Mutating an antibody Fv against an archaeal Lrp/AsnC regulator

The target is an archaeal transcriptional regulator of the Lrp/AsnC family, whose residues are written without a prefix: MAKLSKAKRGKKRWIGLMIDQKPISRSILEEKIDETMQGIDWKLYDLVGSDLHTVAILKTSLGDSQEAKDRINSIEGISTLTTSGKIRLVRERLSINK

The starting Fv, with heavy (H:) and light (L:) chains each numbered sequentially: VH: QVQLVQSGAEVKKPGASVKVSCKASGYTFSKAWINWMRQAPGQGLEWMGWILVALAAPTYADKFQGRVTFTLDTSISTAYMELSRLRSDDTAVYYCARINNGDSSTAFLDIWGQGTLVTVSS VL: DVVMTQSPLSLPVTLGQPASISCRSSQSVLEDDGANDFHWYLQKPGQSPQLLIYEASNRFSGVPDRFSGSGSGTDFTLKISRVEAEDVGVYYCMQGLHLPITFGQGTKLEIK

Modelled complex:
């Protein structure tokens, strides 16, 4: 698998996710994501649920960001909502640190 | 087609409350933020806050904190804005608008409701 | 709060001539991904605002190519290459990076 250059590996992207199902466990969500994210370094942050939906934050590198979004959007019942280079902005948009 | 349709004009006395509705159609309601703005006669636009529909999670501009409440009825794809303890300087056209969803990293308002005139007079 | 300062506030223009509106933000609205969270709206007489330009330079669907946007960070410009009668209204800039979302004061474009 091709690695990003050192400069590109230093930049990160935070992708807000929506899961259409009831609250889902972190381990189950991570398994679903892992099935499609081969070759991409990623990590989940912040899982917040309501009665109908779960939101979460996915960290990737800058170089992997668009590919990661494409793969996430291919998973049934999961979609991307917002992206930023700063987790604070994603948390603010998703109302997580209230 | 994507649209936001707001409730009709209201006339209120000072001290009353008003509740404006914003019905969405043509897109997935849960994947949006609904924003509320107002525009006093002859004046510019003022952001009042937004609500993340997926979590029913409001954020209010500080100026309106304590007087405004955003709510949802997802069964009819409708957002509501309620403003309490009305004053004459709350007379304005109130707009709802959505932030475009998807992969965007920015918060642009691509679809606006038609506006609701609220007149507050003694 | 981020202050958005438009210039000019009143813009009388001869039909068919170019027009230019500037907007300056008190803080940078450039995200780390290179996108400006900066947008232009037009409010025609008696109508709600409508999106013209998003992310500083992208024309929204259905917007004529005589409209163009430029700038980055704190300084932004909207240009109309040849003003038409349907372009009359109030133009607003907006930033969405820093809450609260803020708008410029508006620029009223009129045909003289």
């Amino acid at each position: 698998m091709a690695k990003l250059s050192k400069a590109k590996r230093g930049k990160k992207r935070w992708i807000g996710l929506m899961i259409d199902q009831k609250p889902i466990s972190r381990s189950i969500l991570e398994e679903k994501i892992d099935e499609t994210m081969q070759g991409i370094d990623w990590k989940l942050y912040d899982l917040v649920g309501s009665d109908l939906h779960t939101v979460a934050i996915l960290k990737t590198s800058l170089g992997d960001s668009q590919e990661a979004k494409d793969r996430i959007n291919s998973i049934e019942g999961i979609s991307t909502l917002t992206t930023s280079g700063k987790i604070r902005l994603v948390r603010e948009r998703l109302s997580i640190n209230k | 087609q994507v649209q936001l349709v707001q409730s009709g004009a209201e006339v209120k006395k000072p001290g009353a409350s008003v509740k404006v509705s914003c019905k969405a159609s043509g897109y997935t309601f849960s994947k949006a933020w609904i924003n509320w703005m107002r525009q006093a006669p002859g004046q510019g636009l003022e952001w009042m806050g937004w609500i993340l529909v997926a979590l029913a999670a409001p954020t209010y501009a500080d100026k309106f904190q304590g007087r405004v409440t955003f709510t949802l009825d997802t069964s009819i794809s409708t957002a509501y804005m309620e403003l309490s303890r009305l004053r004459s300087d709350d007379t304005a056209v109130y707009y709802c608008a959505r932030i475009n969803n998807g992969d965007s990293s920015t918060a642009f308002l691509d679809i606006w409701g038609q506006g609701t005139l609220v007149t507050v007079s003694s | 709060d981020v202050v958005m300062t438009q210039s000019p506030l009143s813009l009388p223009v001869t039909l068919g001539q170019p027009a230019s509106i500037s907007c300056r933000s008190s803080q940078s609205v450039l995200e780390d991904d290179g996108a400006n969270d900066f947008h232009w709206y037009l409010q025609k007489p008696g109508q709600s605002p409508q999106l013209l330009i998003y992310e500083a330079s992208n024309r929204f669907s259905g917007v004529p190519d005589r409209f163009s946007g430029s700038g980055s960070g704190t300084d932004f410009t909207l240009k109309i290459s040849r003003v038409e009668a349907e372009d009359v209204g109030v133009y607003y800039c907006m930033q969405g990076l820093h809450l609260p979302i803020t708008f410029g004061q508006g620029t009223k474009l009129e045909i003289k």

None of these binders has been made or tested, and every structure and effect on binding is a computed prediction.

Mutant 1. H:A54R + H:L55H + H:S105K lowers predicted affinity greatly relative to the starting design, which remains the incumbent, or best so far. In CDR-H2, H:A54 fits against target residues M18 and H53 and hydrogen-bonds through its backbone to S50, while H:L55 rests on V55. In CDR-H3, the H:S105 backbone bonds to R93. The mutant has no reliable docked position, suggesting that bulk or polarity is unwelcome at one or more of these sites.

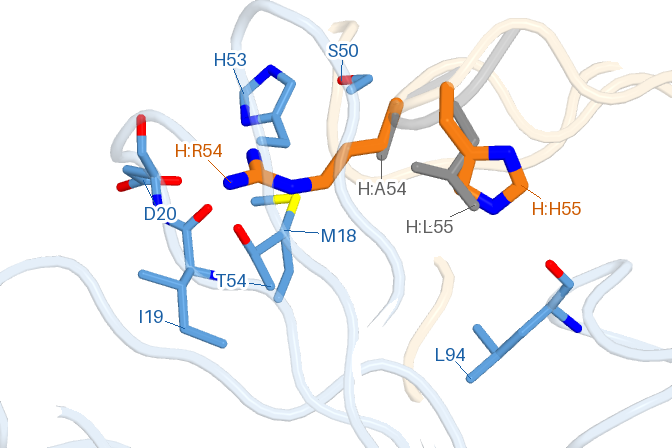
H:L55H and H:A54R laid onto the earlier pose near M18, S50 and H53, with old side chains gray, new ones orange and target residues blue. In every panel, a dashed line is a polar contact in that particular model; the text counts only contacts that most of the models share.

Mutant 2. Judged against the incumbent, H:S30A has a firmer predicted hold on the target. The CDR-H1 serine touches only H53, whereas alanine meets both H53 and the strand residue M18. Removing the hydroxyl probably makes a better neighbor for the nonpolar methionine. This mutant becomes the incumbent.

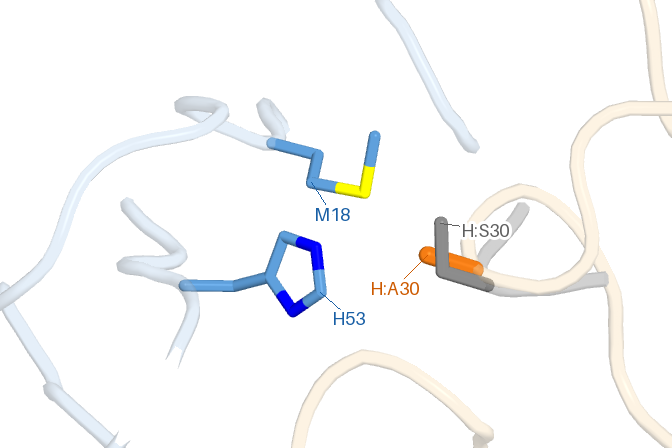
H:S30A beside target residues M18 and H53.

Mutant 3. With H:K31Q + H:W50N + H:S105F in place, modelled binding is much weaker. H:Q31 keeps the lysine's contact with M18 and adds a hydrogen bond to S79, and L:D33 gains a salt bridge to R13. However, the helical residue R93 loses both the H:W50 ring and its backbone bond from H:105, where phenylalanine now lies against T83. Those losses plausibly outweigh the gains, and the incumbent stays.

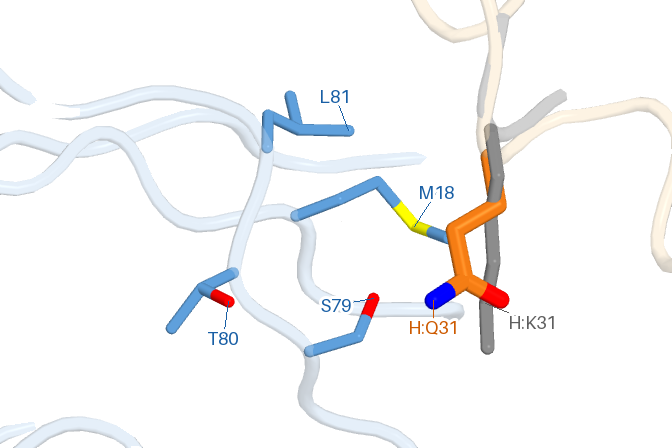
H:K31Q near target residues M18, S79, T80 and L81.

Mutant 4. When H:A57R + H:D103N + L:F38L is modelled, the complex is stabilized. H:A57 offers S95 only a backbone hydrogen bond; arginine lies against that residue and bonds to its backbone. In CDR-H3, asparagine preserves the backbone bond to K69 while removing a negative charge near D70, which probably relieves repulsion. L:38 makes no lasting target contact in either form. The credit cannot be divided, and all three mutations are carried forward.

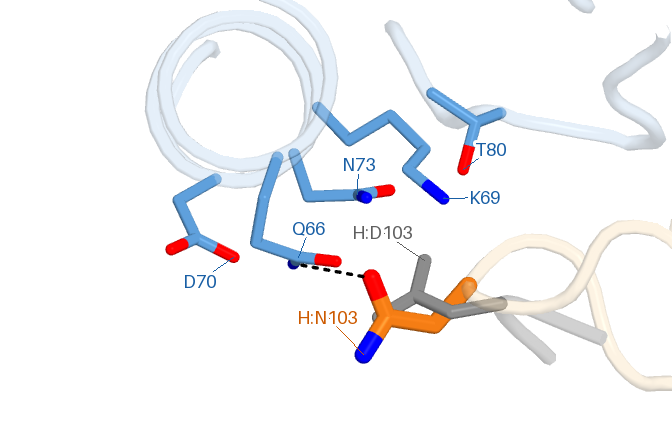
H:D103N among target residues K69, D70 and N73.

Mutant 5. For predicted binding, H:N103H + L:E31D + L:D32M is detrimental. Histidine retains the backbone bond to K69, and L:M32 extends the aspartate's G85 contact to K86 and adds a backbone bond to R13. Shortening L:E31 in CDR-L1, however, breaks its salt bridge with R93. Aspartate has the same charge but apparently lacks the reach, a likely cost. The incumbent is kept.

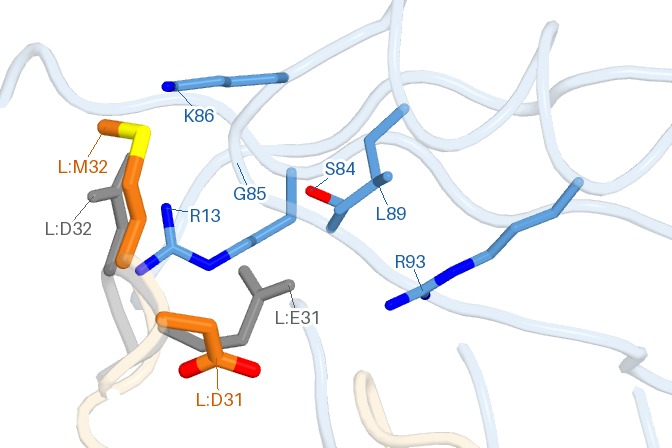
L:D32M and L:E31D with target residues R13, G85, K86 and R93.

Mutant 6. According to the model, H:W33Y + H:W50L + H:G102V sharply decreases binding. In the incumbent, H:W33 spans L81, T82, R93 and L94, H:W50 leans on R93, and the H:G102 backbone bonds to T80. No dependable binding geometry emerges for the mutant, which is dropped. Shrinking both rings may remove essential packing, and valine may restrict a loop shape that glycine allows.

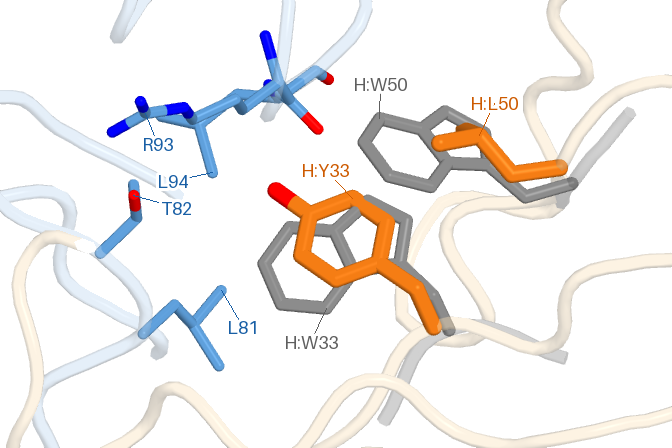
H:W33Y and H:W50L with target residues L81, T82, R93 and L94.

Mutant 7. H:L55D + H:T59R + H:N103G reduces computed affinity relative to the incumbent. H:R59 exchanges threonine's hydrogen bond to S95 for a salt bridge with E92, and H:G103 moves its backbone bond from K69 to T83. H:L55 sits on the strand valines V48 and V55, whereas aspartate only grazes S50, V55 and L94. Putting a charge on this nonpolar patch is a probable liability. Nothing is retained.

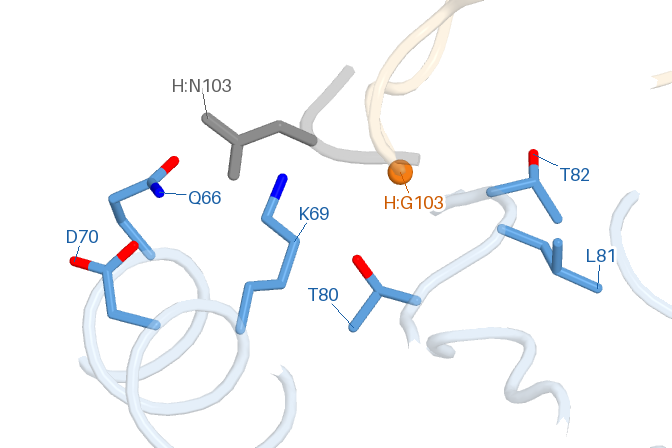
H:N103G near target residues K69, D70, T80 and T82.

Mutant 8. The H:A54D + H:R57H + H:S105Q mutant has a far looser predicted hold than the incumbent. It replaces the alanine beside S50 and H53, the arginine on S95, and the serine between T83 and R93. Its placement on the target is too uncertain to assign new contacts. As in mutant 1, both small residues grow, so crowding is a reasonable suspicion. The incumbent stands.

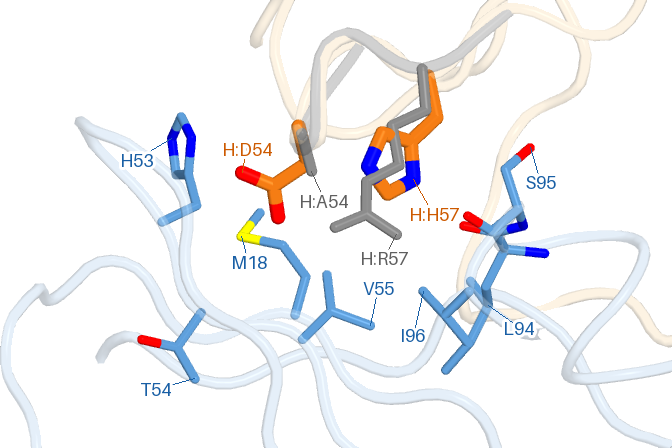
H:A54D and H:R57H laid onto the earlier pose near target residues M18, H53 and S95.

Mutant 9. With H:A32S + H:A107N + L:A35T in place, binding is predicted to be stronger. Neither H:32 in CDR-H1 nor L:35 in CDR-L1 consistently touches the target before or after, and H:N107 in CDR-H3 merely brushes R93, with which alanine has no stable contact. Elsewhere, H:A30 and H:A54 pick up packing against M18. The direct contacts do not explain the gain, which may reflect a subtle settling of the loops. All three mutations enter the incumbent.

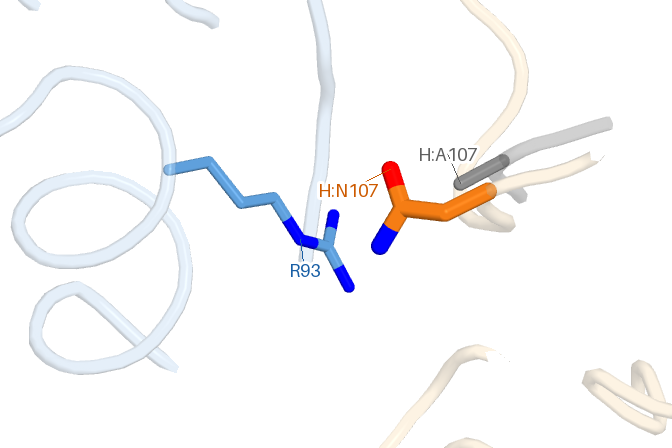
H:A107N beside target residue R93.

Mutant 10. When H:K31Y + H:W33E + L:E31I is modelled, the complex is severely destabilized. The outgoing residues supply the H:K31 contact with M18, the H:W33 packing across L81, T82 and R93, and the L:E31 salt bridge to R93. The mutant finds no trustworthy docking arrangement and is set aside. Losing an aromatic surface and a charge partner from around R93 is a likely cause.

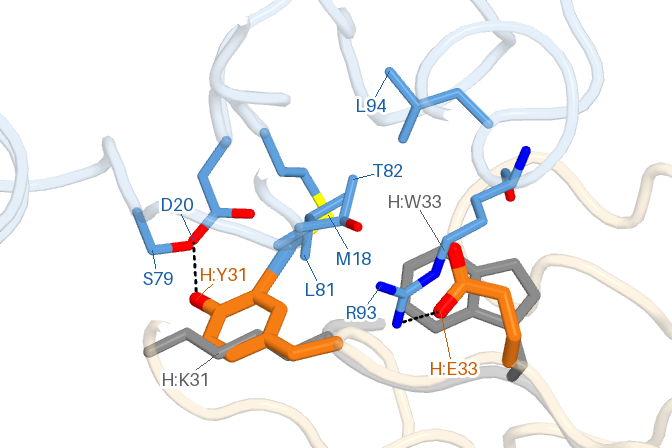
H:W33E and H:K31Y with target residues M18, L81, T82 and R93.

Mutant 11. H:R57W is detrimental to predicted binding. Tryptophan touches S95 and reaches V48, but it gives up arginine's hydrogen bond to the S95 backbone. Nearby, H:L55 loses V48, and the H:A54 backbone bond shifts from S50 to H53. The large ring seems to make its new contact at the expense of its CDR-H2 neighbors, so the incumbent keeps arginine.

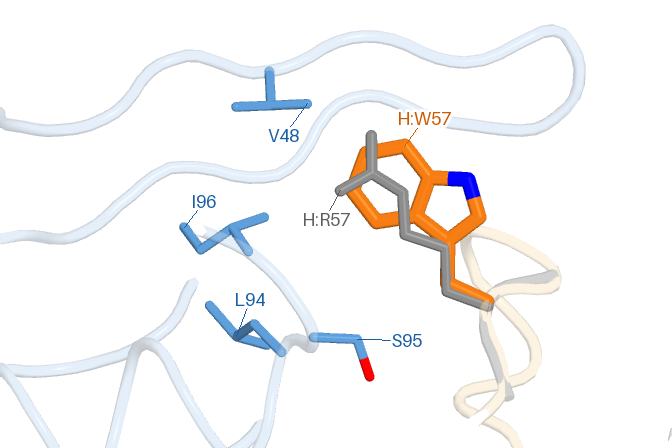
H:R57W near target residues V48, L94, S95 and I96.

Mutant 12. According to the model, H:W33Y greatly decreases binding. Tyrosine still lies against R93 and hydrogen-bonds to its backbone, but no longer covers the strand residues L81 and T82. H:A30 and H:A54 also come away from M18. This isolated mutation suggests that the full breadth of the indole is needed to bridge strand and helix, and it could explain much of mutant 6. Tryptophan stays.

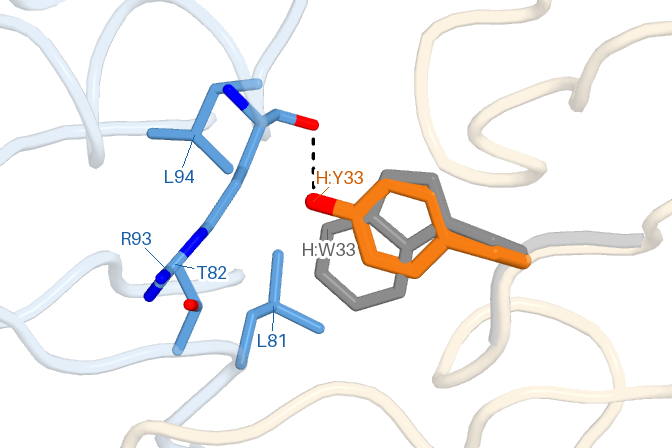
H:W33Y among target residues L81, T82, R93 and L94.

Mutant 13. H:R57Y + H:T59R + H:S105N puts expected affinity far below the incumbent's. H:N105 reproduces serine's contacts with T83 and R93. H:Y57 rests on S95 and I96 without arginine's hydrogen bond, while H:R59 only skims E92 and S95 and forfeits threonine's bond to the latter. Stripping S95 of these polar partners may contribute, although the effects are not separable. The mutant is discarded.

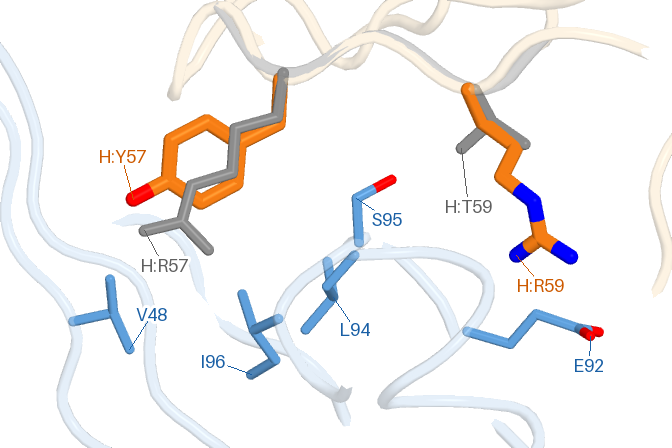
H:R57Y and H:T59R with target residues E92, S95 and I96.

Mutant 14. Judged against the incumbent, H:L55D + H:R57H + H:N103E has a much looser modelled hold. Aspartate abandons leucine's contacts with V48 and V55 and scarcely reaches L94. Histidine touches S95, but the hydrogen bonds from H:57 and H:59 disappear. H:E103 keeps the backbone bond to K69 while returning an acid to the position that earlier lay near D70. Each change could plausibly hurt, and none is adopted.

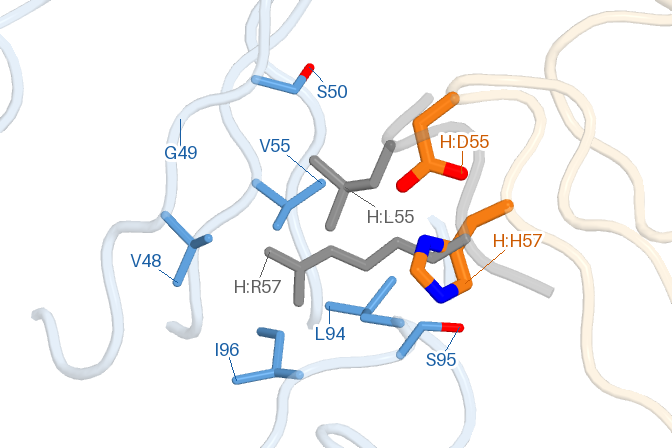
H:L55D and H:R57H with target residues V48, V55, L94 and S95.

Mutant 15. With H:L52N + H:N103Y + H:N107D in place, computed binding is far weaker. H:Y103 keeps the backbone bond to K69, spreads over Q66, K69, D70 and N73, and hydrogen-bonds to the last two. H:D107 turns a glancing contact with R93 into a salt bridge, and H:N52 still touches L94. These contacts do not account for the loss; burying polar asparagine where two leucines met may carry a desolvation cost. The incumbent remains.

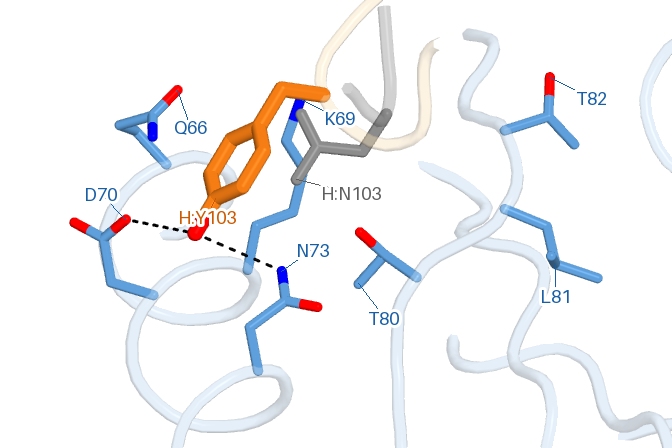
H:N103Y among target residues Q66, K69, D70 and N73.

Mutant 16. When H:A56G + H:R57A + H:N107I is modelled, the stability of the complex is essentially unaffected. H:56 has no persistent target contact either way. H:A57 loses arginine's hydrogen bond and hardly meets S95, while H:I107 settles against R93 more fully than asparagine does and L:D32 gains a salt bridge to R13. Either the gains offset the loss or the arginine contributes little. The incumbent is unchanged.

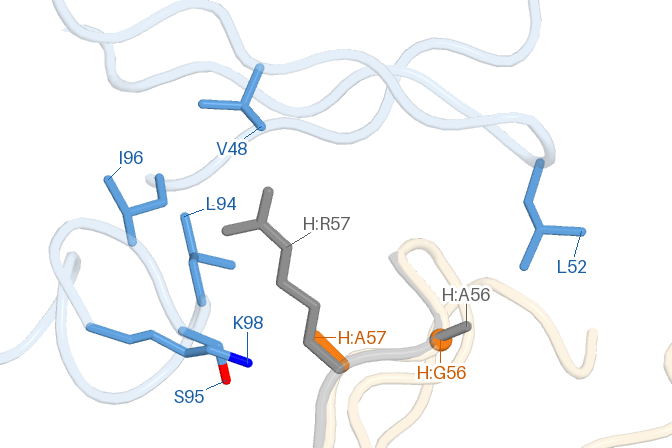
H:R57A and H:A56G near target residues V48, L94 and S95.

Mutant 17. For predicted binding, H:K31L is roughly neutral. Leucine preserves lysine's contact with M18 and adds S79, while H:A30 and H:A54 lose their contacts with M18. The positive charge thus appears dispensable, perhaps because lysine serves here mainly through its hydrocarbon stem. The mutation is not carried forward.

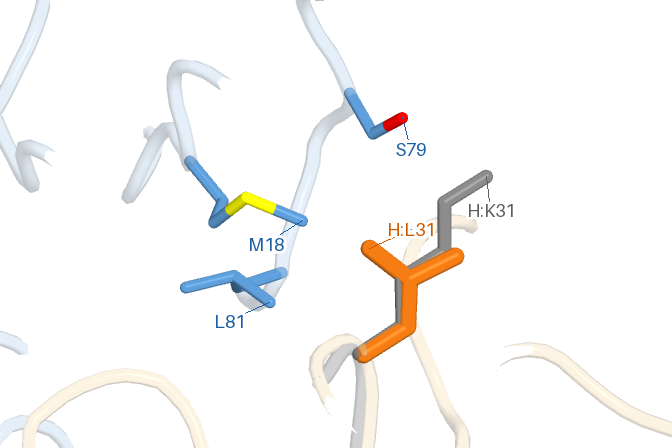
H:K31L beside target residues M18, S79 and L81.

Mutant 18. According to the model, H:W50Y + H:R57V + H:N107E decreases binding. Where asparagine only brushes R93, H:E107 forms a salt bridge with it and hydrogen-bonds to T82, and L:D37 also pairs with R93. Yet H:Y50 makes only marginal contact with E92 and R93, and H:V57 touches S95 without a hydrogen bond. The added charge pairs seem not to repay the lost tryptophan packing and arginine bond, and the incumbent holds.

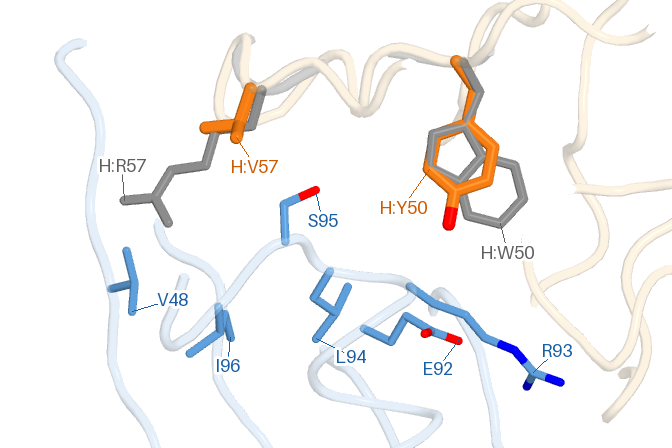
H:R57V and H:W50Y with target residues E92, R93 and S95.

The best design overall is mutant 9, which is predicted to bind far better than the start. It carries H:S30A + H:A32S + H:A57R + H:D103N + H:A107N + L:A35T + L:F38L.

Its sequence: VH: QVQLVQSGAEVKKPGASVKVSCKASGYTFAKSWINWMRQAPGQGLEWMGWILVALARPTYADKFQGRVTFTLDTSISTAYMELSRLRSDDTAVYYCARINNGNSSTNFLDIWGQGTLVTVSS VL: DVVMTQSPLSLPVTLGQPASISCRSSQSVLEDDGTNDLHWYLQKPGQSPQLLIYEASNRFSGVPDRFSGSGSGTDFTLKISRVEAEDVGVYYCMQGLHLPITFGQGTKLEIK

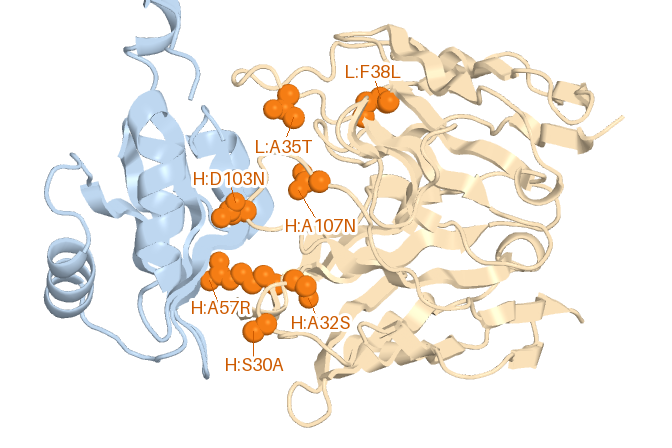
The whole final complex, with the target pale blue, the binder pale orange and the side chains that differ from the start as orange spheres.

The predictions favor a binder that encloses target R93 and covers the neighboring strands. The clearest requirement is tryptophan at H:33, reaching from L81 and T82 to R93, where even tyrosine falls far short. Around it, they favor tryptophan at H:50, a small serine at H:105 and a glutamate at L:31 long enough for the salt bridge, although these positions change only in combinations.

On the nonpolar surface, the preferred residues are alanines at H:30 and H:54 beside M18, leucine at H:52 against L94, and leucine at H:55 against V48 and V55. Only the benefit at H:30 is isolated. H:31 accepts either lysine or leucine. At the polar sites, the best model uses H:R57 and H:T59 to hydrogen-bond with S95, and an uncharged asparagine at H:103 near K69 and D70.

The predictions argue against shrinking the tryptophans, enlarging H:54 or H:105, making the two leucines polar, placing a ring at H:57 or restoring an acid at H:103. Extra salt bridges and hydrogen bonds are no guarantee of better predicted binding, particularly when existing packing is given up alongside them.